# Mutations in an antibody Fv against a ThiS family protein from Blautia

Target sequence: MRIKIIVESIIIPKSGRDHELEVGADASAADVVKKMEEEGLTGSLTAAEVLQTHMLICNSKHIGPEAELKDGDTLMIIKTLLGG

Starting Fv, numbered sequentially along each chain: VH: QVQLVQSGAEVKKPGASVKVSCKASGYTFTLFSISWVRQAPGQGIEWMGWIEPGDDETNYAQKVQGRVTMTTDRSTSTAYMDLRSLRSDDTAVYYCARFGPPGDDGTGGFFGMSVWGQGTTVTVSS VL: DVVMTQSPLSLPVTLGQPASISCRSSQSLLDEYGALLLNWFQQRPGQSPRRLIYKASSRDSGVPDRFSGSGSGTDFTLKISRVEAEDVGFYYCMQAVQDPLTFGGGTKVEIK

Folding the sequences together gives this model.
């Protein structure tokens, strides 16, 4: 299935660019972030480090890393400065 | 295990400066913001600001803007808070705190300070 | 600045009985993604604060299930279903919607 990725982060150098990834059926948000790491979209961060430091948003709601995504979903990966 | 260890108690006169250290261990220092808060005797908690160790960006509370500088030393995983032009109403326990790892639903790291230092008592008296 | 108001300021409780602490914000703590950015902290005598609750109702790891949070918009409640001796101390709410991060004035819980 295809997932759109929107990154808004001060610690991921490729933030602010739209990405699109092909992942397996029933992939979790964590699986998508792992695929991002494999594609070189996380800068120097591992997938685990991204998941520890970024909010995950899908369908305009906060989700956990274990949340299953659907074909055509947009996953937003957001890091704001503390209190910002 | 994640730990924040602060420097010891300080006694200062009005007009002096104090620099409190916060040594981090058990995690990758550059990935998480450090907040500083203070608690005056018998009073609530007041946020002073934060620093992002990855790029040293800061945001200071208006009440202390111009008197505070927050810095880090990445080689020692240590955050510092330097408060200048001390007044008697700066007497407080000063805490560093880190946003924690995500909770069970993956969001806890962005909604509060889950790891705290032990506190540093700063007394400003003549 | 978002003003956080707690009540009561002092809450004497009997061991084994429930306790309830209220926190009110001067504006909604709902973010644009549907989360209530309200935290609760416990500060035992002589200790650093400890986070109990985030997102208004989510318990932090290791927090006993006798603690629960609830609320919506601007009104929030921390409940302790059966107070134990170790629950003595101060409790603070904090908003994480915007800078400056602001805390309620605190509620002292003590055994009567």

All structures and binding effects described here were predicted by computation, and none was measured in the laboratory.

## Trial 1: heavy D104Y and light A35V

With heavy D104Y and light A35V applied, predicted binding to the target was maintained. Heavy Asp104, in CDR-H3, had made no persistent contact. Tyrosine there lay against target Leu56, His62, Gly64 and Pro65 and hydrogen-bonded to His62 and the backbones of Leu51 and Ile63. Light Val35 touched target His62, as alanine had. However, the pose shifted, and light Asp31 and Tyr33 lost interactions with His62, which may have offset the gains. The starting sequence remained the working design.

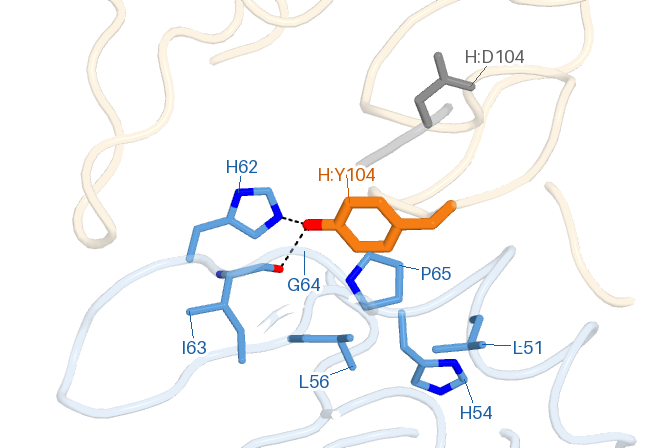
Heavy D104Y near target Leu51, Leu56, His62 and Pro65, with the old binder laid onto the new pose (old side chain gray, new side chain orange, target residues blue). Dashes in these pictures mark polar contacts in a single prediction; some don't hold up in repeat predictions, and the text doesn't count them.

## Trial 2: heavy G54E

When heavy G54E was introduced, the model showed tighter binding. Gly54, in CDR-H2, had no lasting contact, whereas glutamate reached target Ile10 and Ile11. Although glutamate ends in a charge, its methylene groups can rest against aliphatic side chains, and this added surface plausibly explained the gain. Light Asp99 also came into contact with target Leu82. The mutation entered the working design.

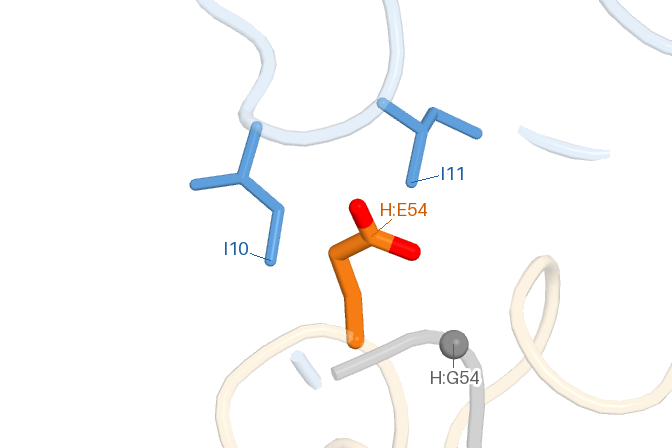
Heavy G54E beside target Ile10 and Ile11.

## Trial 3: heavy L31V and E54D

With the working design as the baseline, heavy L31V and E54D sharply lowered predicted affinity. Heavy Leu31, in CDR-H1, had rested on target Leu45, Glu49 and Thr53, with its backbone hydrogen-bonded to Lys79, while heavy Glu54 had covered target Ile10 and Ile11. The variant could not be placed reliably on the target, so its contacts were unknown. Both mutations shortened a contacting side chain, suggesting a loss of reach, but their effects could not be separated. Neither was kept.

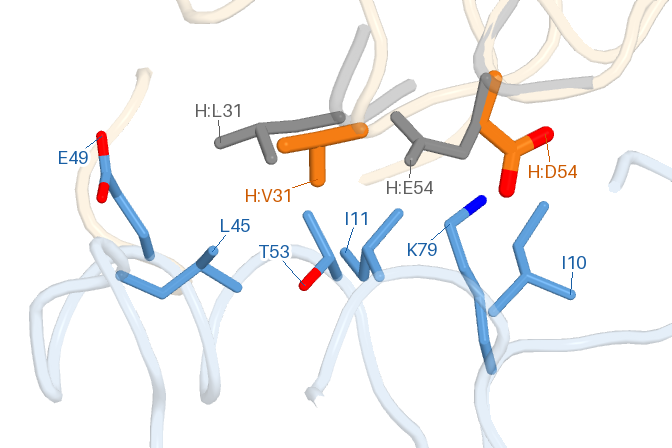
Heavy L31V and E54D laid onto the earlier design's pose, with target Ile10, Ile11, Leu45, Glu49, Thr53 and Lys79.

## Trial 4: heavy E52Y, heavy F110Y and light Y33F

Heavy E52Y, heavy F110Y and light Y33F rendered the binder less potent at binding the target in the prediction. Heavy Glu52 had touched target Ile10 and formed a salt bridge with Lys79, and heavy Phe110 had grazed target Gly83. Light Tyr33 had lain across target Ile57, Ser60, Lys61 and His62, sharing a backbone hydrogen bond with the last. The variant's binding geometry was too uncertain to interpret. Removing the charge that paired with Lys79 was one possible cause, though the added and deleted ring hydroxyls may also have mattered. The working design was unchanged.

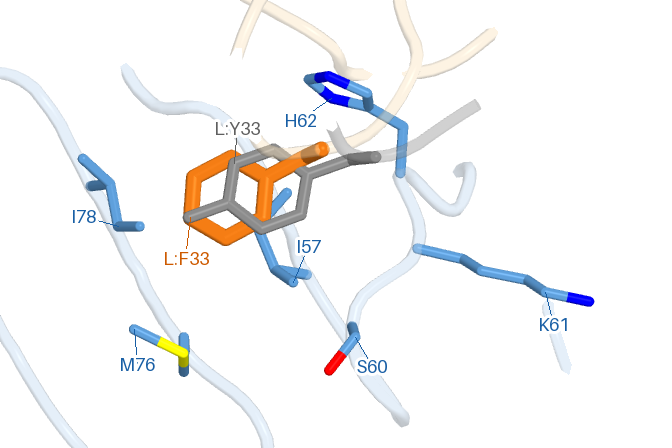
Light Y33F among target Ile57, Ser60, Lys61, His62, Met76 and Ile78.

## Trial 5: heavy T107F and light V97L

With heavy T107F and light V97L applied, binding was predicted to be enhanced. Heavy Thr107, in CDR-H3, had only brushed target His62. Phenylalanine instead settled against target Leu51, Leu56, Gly64 and Pro65, a largely nonpolar patch suited to an aromatic ring. Light Leu97 made marginal contact with target Leu82, where valine had made none consistently. The backbone of heavy Asp104 gained a hydrogen bond to target Gln52, while that of heavy Leu31 lost its bond to Lys79. Burial of the ring seemed the likelier source of the gain, although it was not tested alone. Both mutations were carried forward.

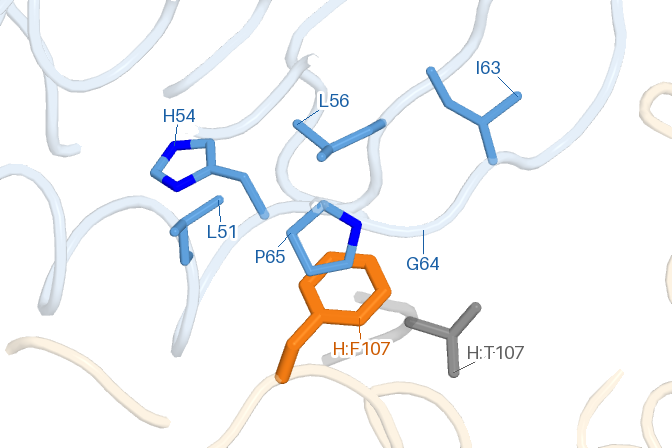
Heavy T107F with target Leu51, Leu56, Gly64 and Pro65, the old binder laid onto the new pose.

## Trial 6: light A96N

Introducing light A96N gave steady binding in the model. Alanine and asparagine at this CDR-L3 position both made only glancing contact with target Leu82. The new amide found no hydrogen-bonding partner on the target, consistent with the lack of effect. The mutation was not adopted.

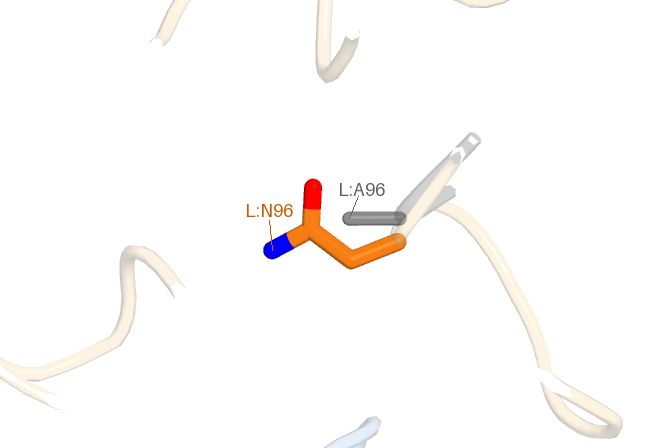
Light A96N, with no target residue close enough to be drawn.

## Trial 7: heavy D105N, light A96N and light D99M

Relative to the working design, heavy D105N, light A96N and light D99M raised computed affinity. Light Asn96 now hydrogen-bonded to the backbone of target Leu81, and its own backbone paired with that of Gly83. Light Met99 lay against target Leu82, replacing a carboxylate with a flexible, nonpolar side chain better matched to leucine. Heavy residue 105 skimmed target Gln52 both before and after. Heavy Leu31, Ser33 and Trp50 gained contacts with target Ile11, Leu81 and Leu82, respectively, while heavy Phe107, Phe110 and Phe111 each gave up some packing.

Because A96N alone had been neutral, the gain appeared to require at least one of the accompanying mutations. Methionine may have helped seat the target's C-terminal tail where Asn96 could engage its backbone. All three joined the working design.

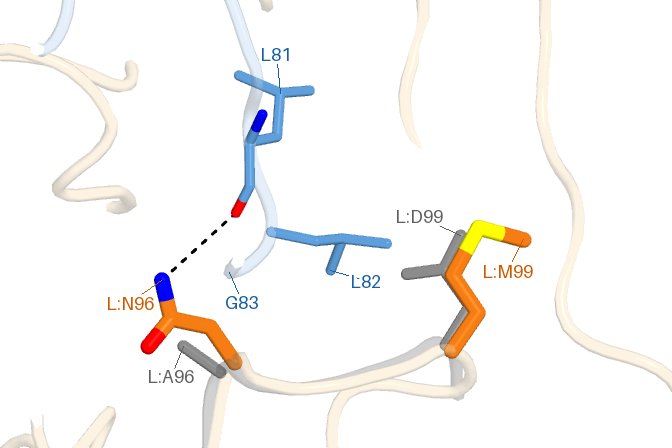
Light A96N and D99M with target Leu81, Leu82 and Gly83.

## Trial 8: heavy D56G and light E32K

Heavy D56G and light E32K left the binder neither more nor less potent in the prediction. Heavy residue 56 had no regular contact as either aspartate or glycine. Light residue 32 touched target Gly84 with either charge, suggesting that this contact did not rely on electrostatics. Neither mutation was retained.

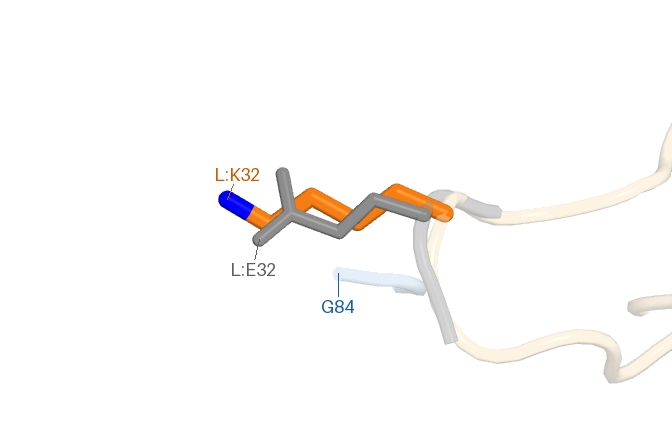
Light E32K beside target Gly84.

## Trial 9: heavy S33A and F99Y

With heavy S33A and F99Y applied, binding was expected to stay about the same. Both positions contacted target Leu81 before and after, so the pair removed one hydroxyl and added another around the same leucine. Heavy Phe110 and Phe111 picked up contacts with target His54 and His62, respectively, without evident benefit. The working design stood.

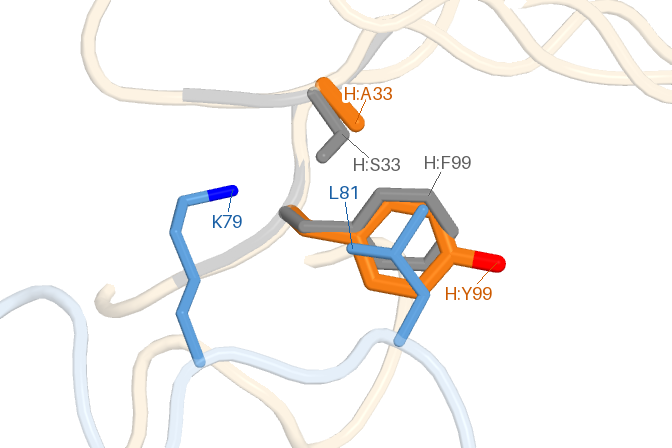
Heavy S33A and F99Y with target Lys79 and Leu81.

## Trial 10: heavy L31F and E54G

When heavy L31F and E54G were introduced, modelled binding was much looser. Heavy Phe31 kept leucine's contacts with target Leu45 and Glu49, added Thr53 and a backbone hydrogen bond to Lys79, and lost Ile11. Heavy Gly54 no longer reached target Ile10 or Ile11. The salt bridge from heavy Glu52 to target Lys79 also disappeared, as did the contact between heavy Ser33 and target Leu81, and new packing by heavy Phe110 and Phe111 did not compensate. Reversing the favorable mutation of trial 2 probably explained part of the decline, leaving the role of Phe31 unresolved. The pair was discarded.

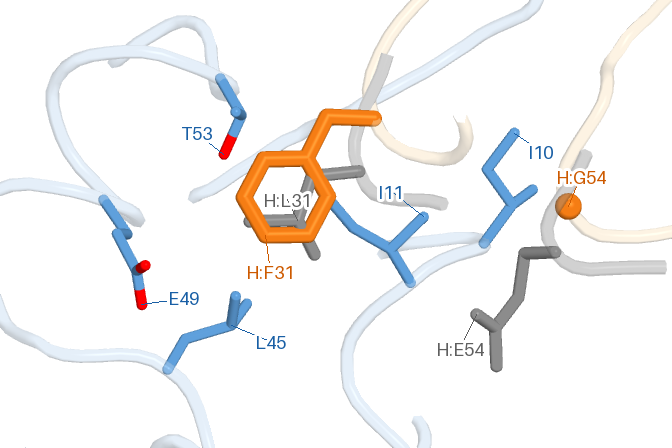
Heavy L31F and E54G with target Ile10, Ile11, Leu45, Glu49 and Thr53.

## Trial 11: heavy S33A and light L37I

Against the working design, heavy S33A and light L37I increased predicted affinity. Each position kept its partner, target Leu81 for heavy Ala33 and target Gly83 for light Ile37. Nearby, heavy Glu52 gained contact with target Leu81, the backbone of heavy Gly103 hydrogen-bonded to Gln52, and heavy Phe107 returned to Gly64, while heavy Phe110 left His62. A subtle improvement in fit around the tail was plausible, but the direct contacts did not explain the result. S33A had brought no gain alongside F99Y, so either L37I contributed here or F99Y had masked a benefit. Both mutations were carried forward.

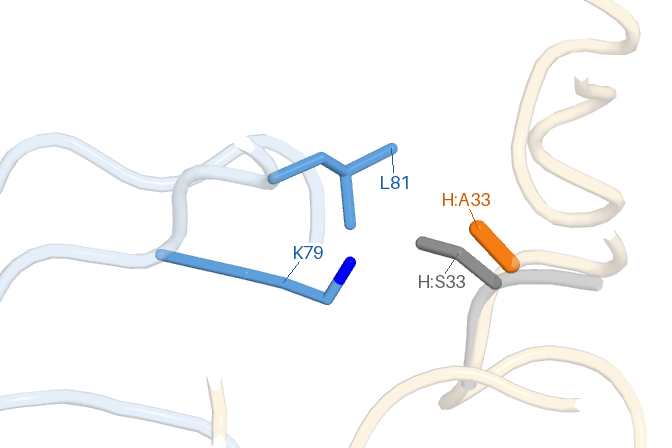
Heavy S33A with target Lys79 and Leu81.

## Trial 12: heavy T30V and E52W

Heavy T30V and E52W rendered the binder far less potent in the model. Heavy Val30 lost threonine's faint contact with target Ile11. Heavy Trp52 lay against target Lys79 and Leu81, but gave up glutamate's salt bridge and its contact with Ile10. The backbone of heavy Leu31 bonded to Lys79, while heavy Gly103 lost its hydrogen bond to target Gln52 and heavy Phe110 withdrew from Gln52 and Thr53. Together with trial 4, this suggested that an aromatic ring was a poor substitute for the carboxylate facing Lys79, although neither trial isolated it. The mutations were set aside.

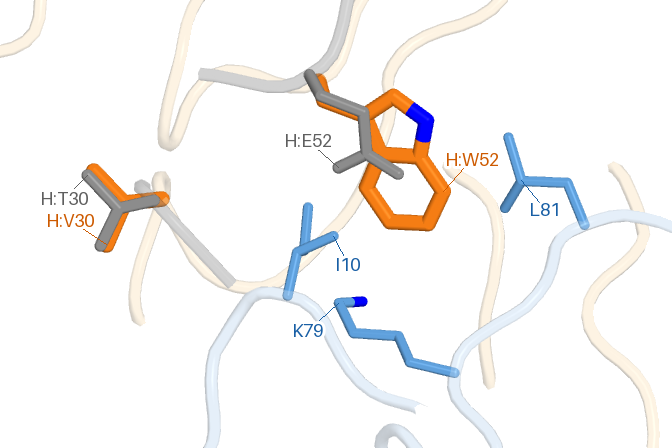
Heavy E52W and T30V with target Ile10, Lys79 and Leu81.

## Trial 13: light D31H and L97I

With light D31H and L97I applied, predicted binding was greatly reduced. Light Asp31, in CDR-L1, had bridged target His62 and the tail, hydrogen-bonding to His62 and the Gly84 backbone. Histidine bonded to the backbones of Gly83 and Gly84 but lost His62. Light residue 97 touched target Gly83 as either isomer. Heavy Phe110 gained contact with target His62 but left Gln52 and Thr53, and heavy Gly103 lost its bond to Gln52. A compact carboxylate may have suited His62 better than another imidazole, though an effect of L97I could not be excluded. Neither mutation was kept.

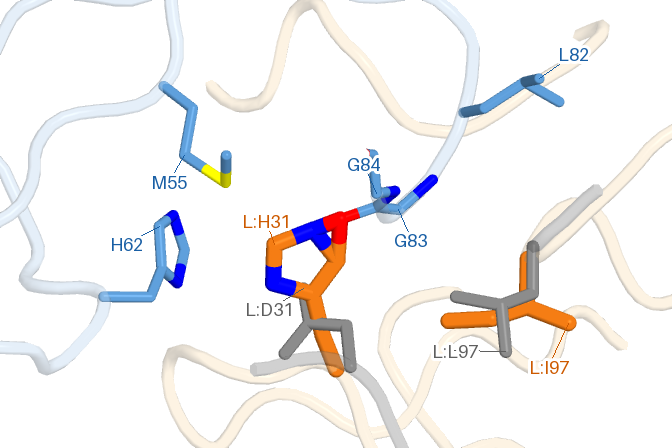
Light D31H and L97I with target Met55, His62, Leu82, Gly83 and Gly84.

## Trial 14: light E32K

Introducing light E32K by itself left computed binding steady. Lysine touched target Gly84 just as glutamate had, supporting the inference from trial 8 that charge mattered little here. The working design retained glutamate.

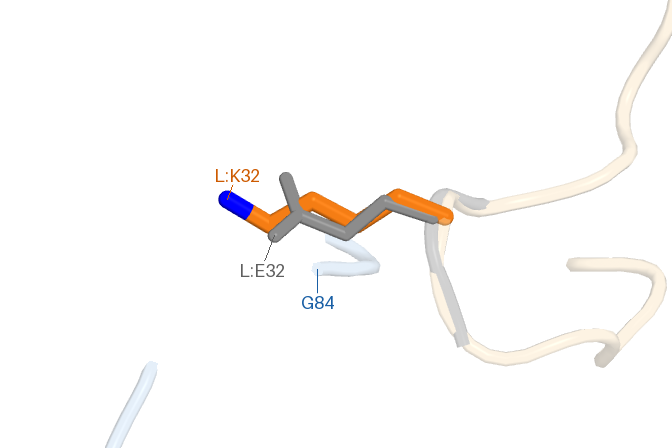
Light E32K next to target Gly84.

## Trial 15: heavy D56G and light E32K

Retested on the current working design, heavy D56G and light E32K kept predicted affinity at baseline. Heavy residue 56 again had no stable partner, and light residue 32 still touched target Gly84. Both positions appeared tolerant of these mutations, which were not adopted.

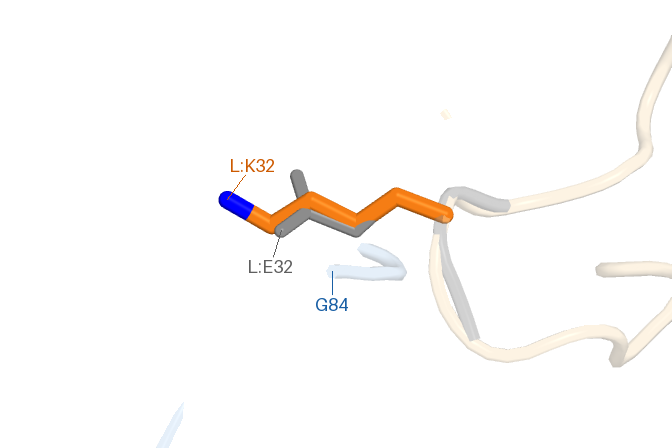
Light E32K with target Gly84.

## The final design

The best design was that of trial 11, carrying heavy S33A, G54E, D105N and T107F and light L37I, A96N, L97 in place of valine (V97L) and D99M. It was predicted to bind far better than the starting Fv, and its interface was modelled with confidence.

Final sequence: VH: QVQLVQSGAEVKKPGASVKVSCKASGYTFTLFAISWVRQAPGQGIEWMGWIEPEDDETNYAQKVQGRVTMTTDRSTSTAYMDLRSLRSDDTAVYYCARFGPPGDNGFGGFFGMSVWGQGTTVTVSS VL: DVVMTQSPLSLPVTLGQPASISCRSSQSLLDEYGALILNWFQQRPGQSPRRLIYKASSRDSGVPDRFSGSGSGTDFTLKISRVEAEDVGFYYCMQNLQMPLTFGGGTKVEIK

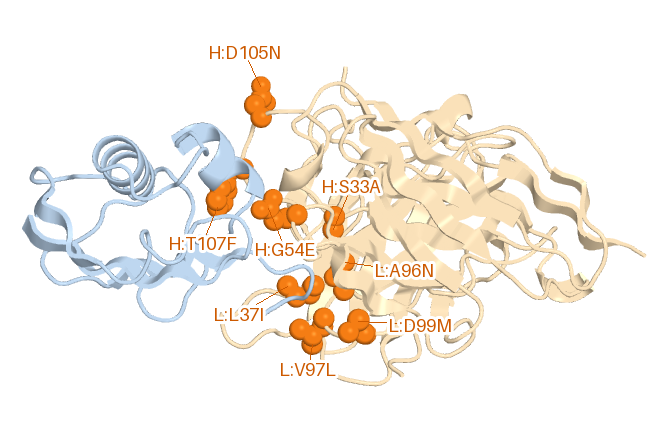
The final complex, with the target pale blue, the binder pale orange and side chains that differ from the start as orange spheres.

## What the predictions favored against this target

The predictions favored enclosing the target's C-terminal tail with nonpolar side chains while hydrogen-bonding to its exposed backbone. Heavy Ala33, Trp50, Phe99 and Phe111 and light Met99 surrounded target Leu81 and Leu82, and light Ile37 and Leu97 flanked Gly83. Light Asn96 and Asp31 supplied the hydrogen bonds, with Asn96 engaging only when accompanied by other mutations.

On the body of the target, the favored design placed aromatic rings at heavy 107 (on Leu51, Leu56, Gly64 and Pro65), heavy 110 (on Gln52 to Met55) and light 33 (on Ile57 and Ser60 to His62). Heavy Leu31 and Phe32 covered the region around target Glu49 to Thr53, and the CDR-H3 backbone bonded to Gln52. Acidic side chains were favored at heavy 52 for target Lys79, at light 31 for His62, and at heavy 54, where glutamate had the length to reach Ile10 and Ile11.

The predictions argued against aromatic residues at heavy 52, histidine at light 31, and shortening heavy 54 while changing heavy Leu31, though each warning came from combined mutations. The changes tried at heavy 56 and light 32 offered no predicted gain, and added contacts did not reliably help when established hydrogen bonds or salt bridges were lost.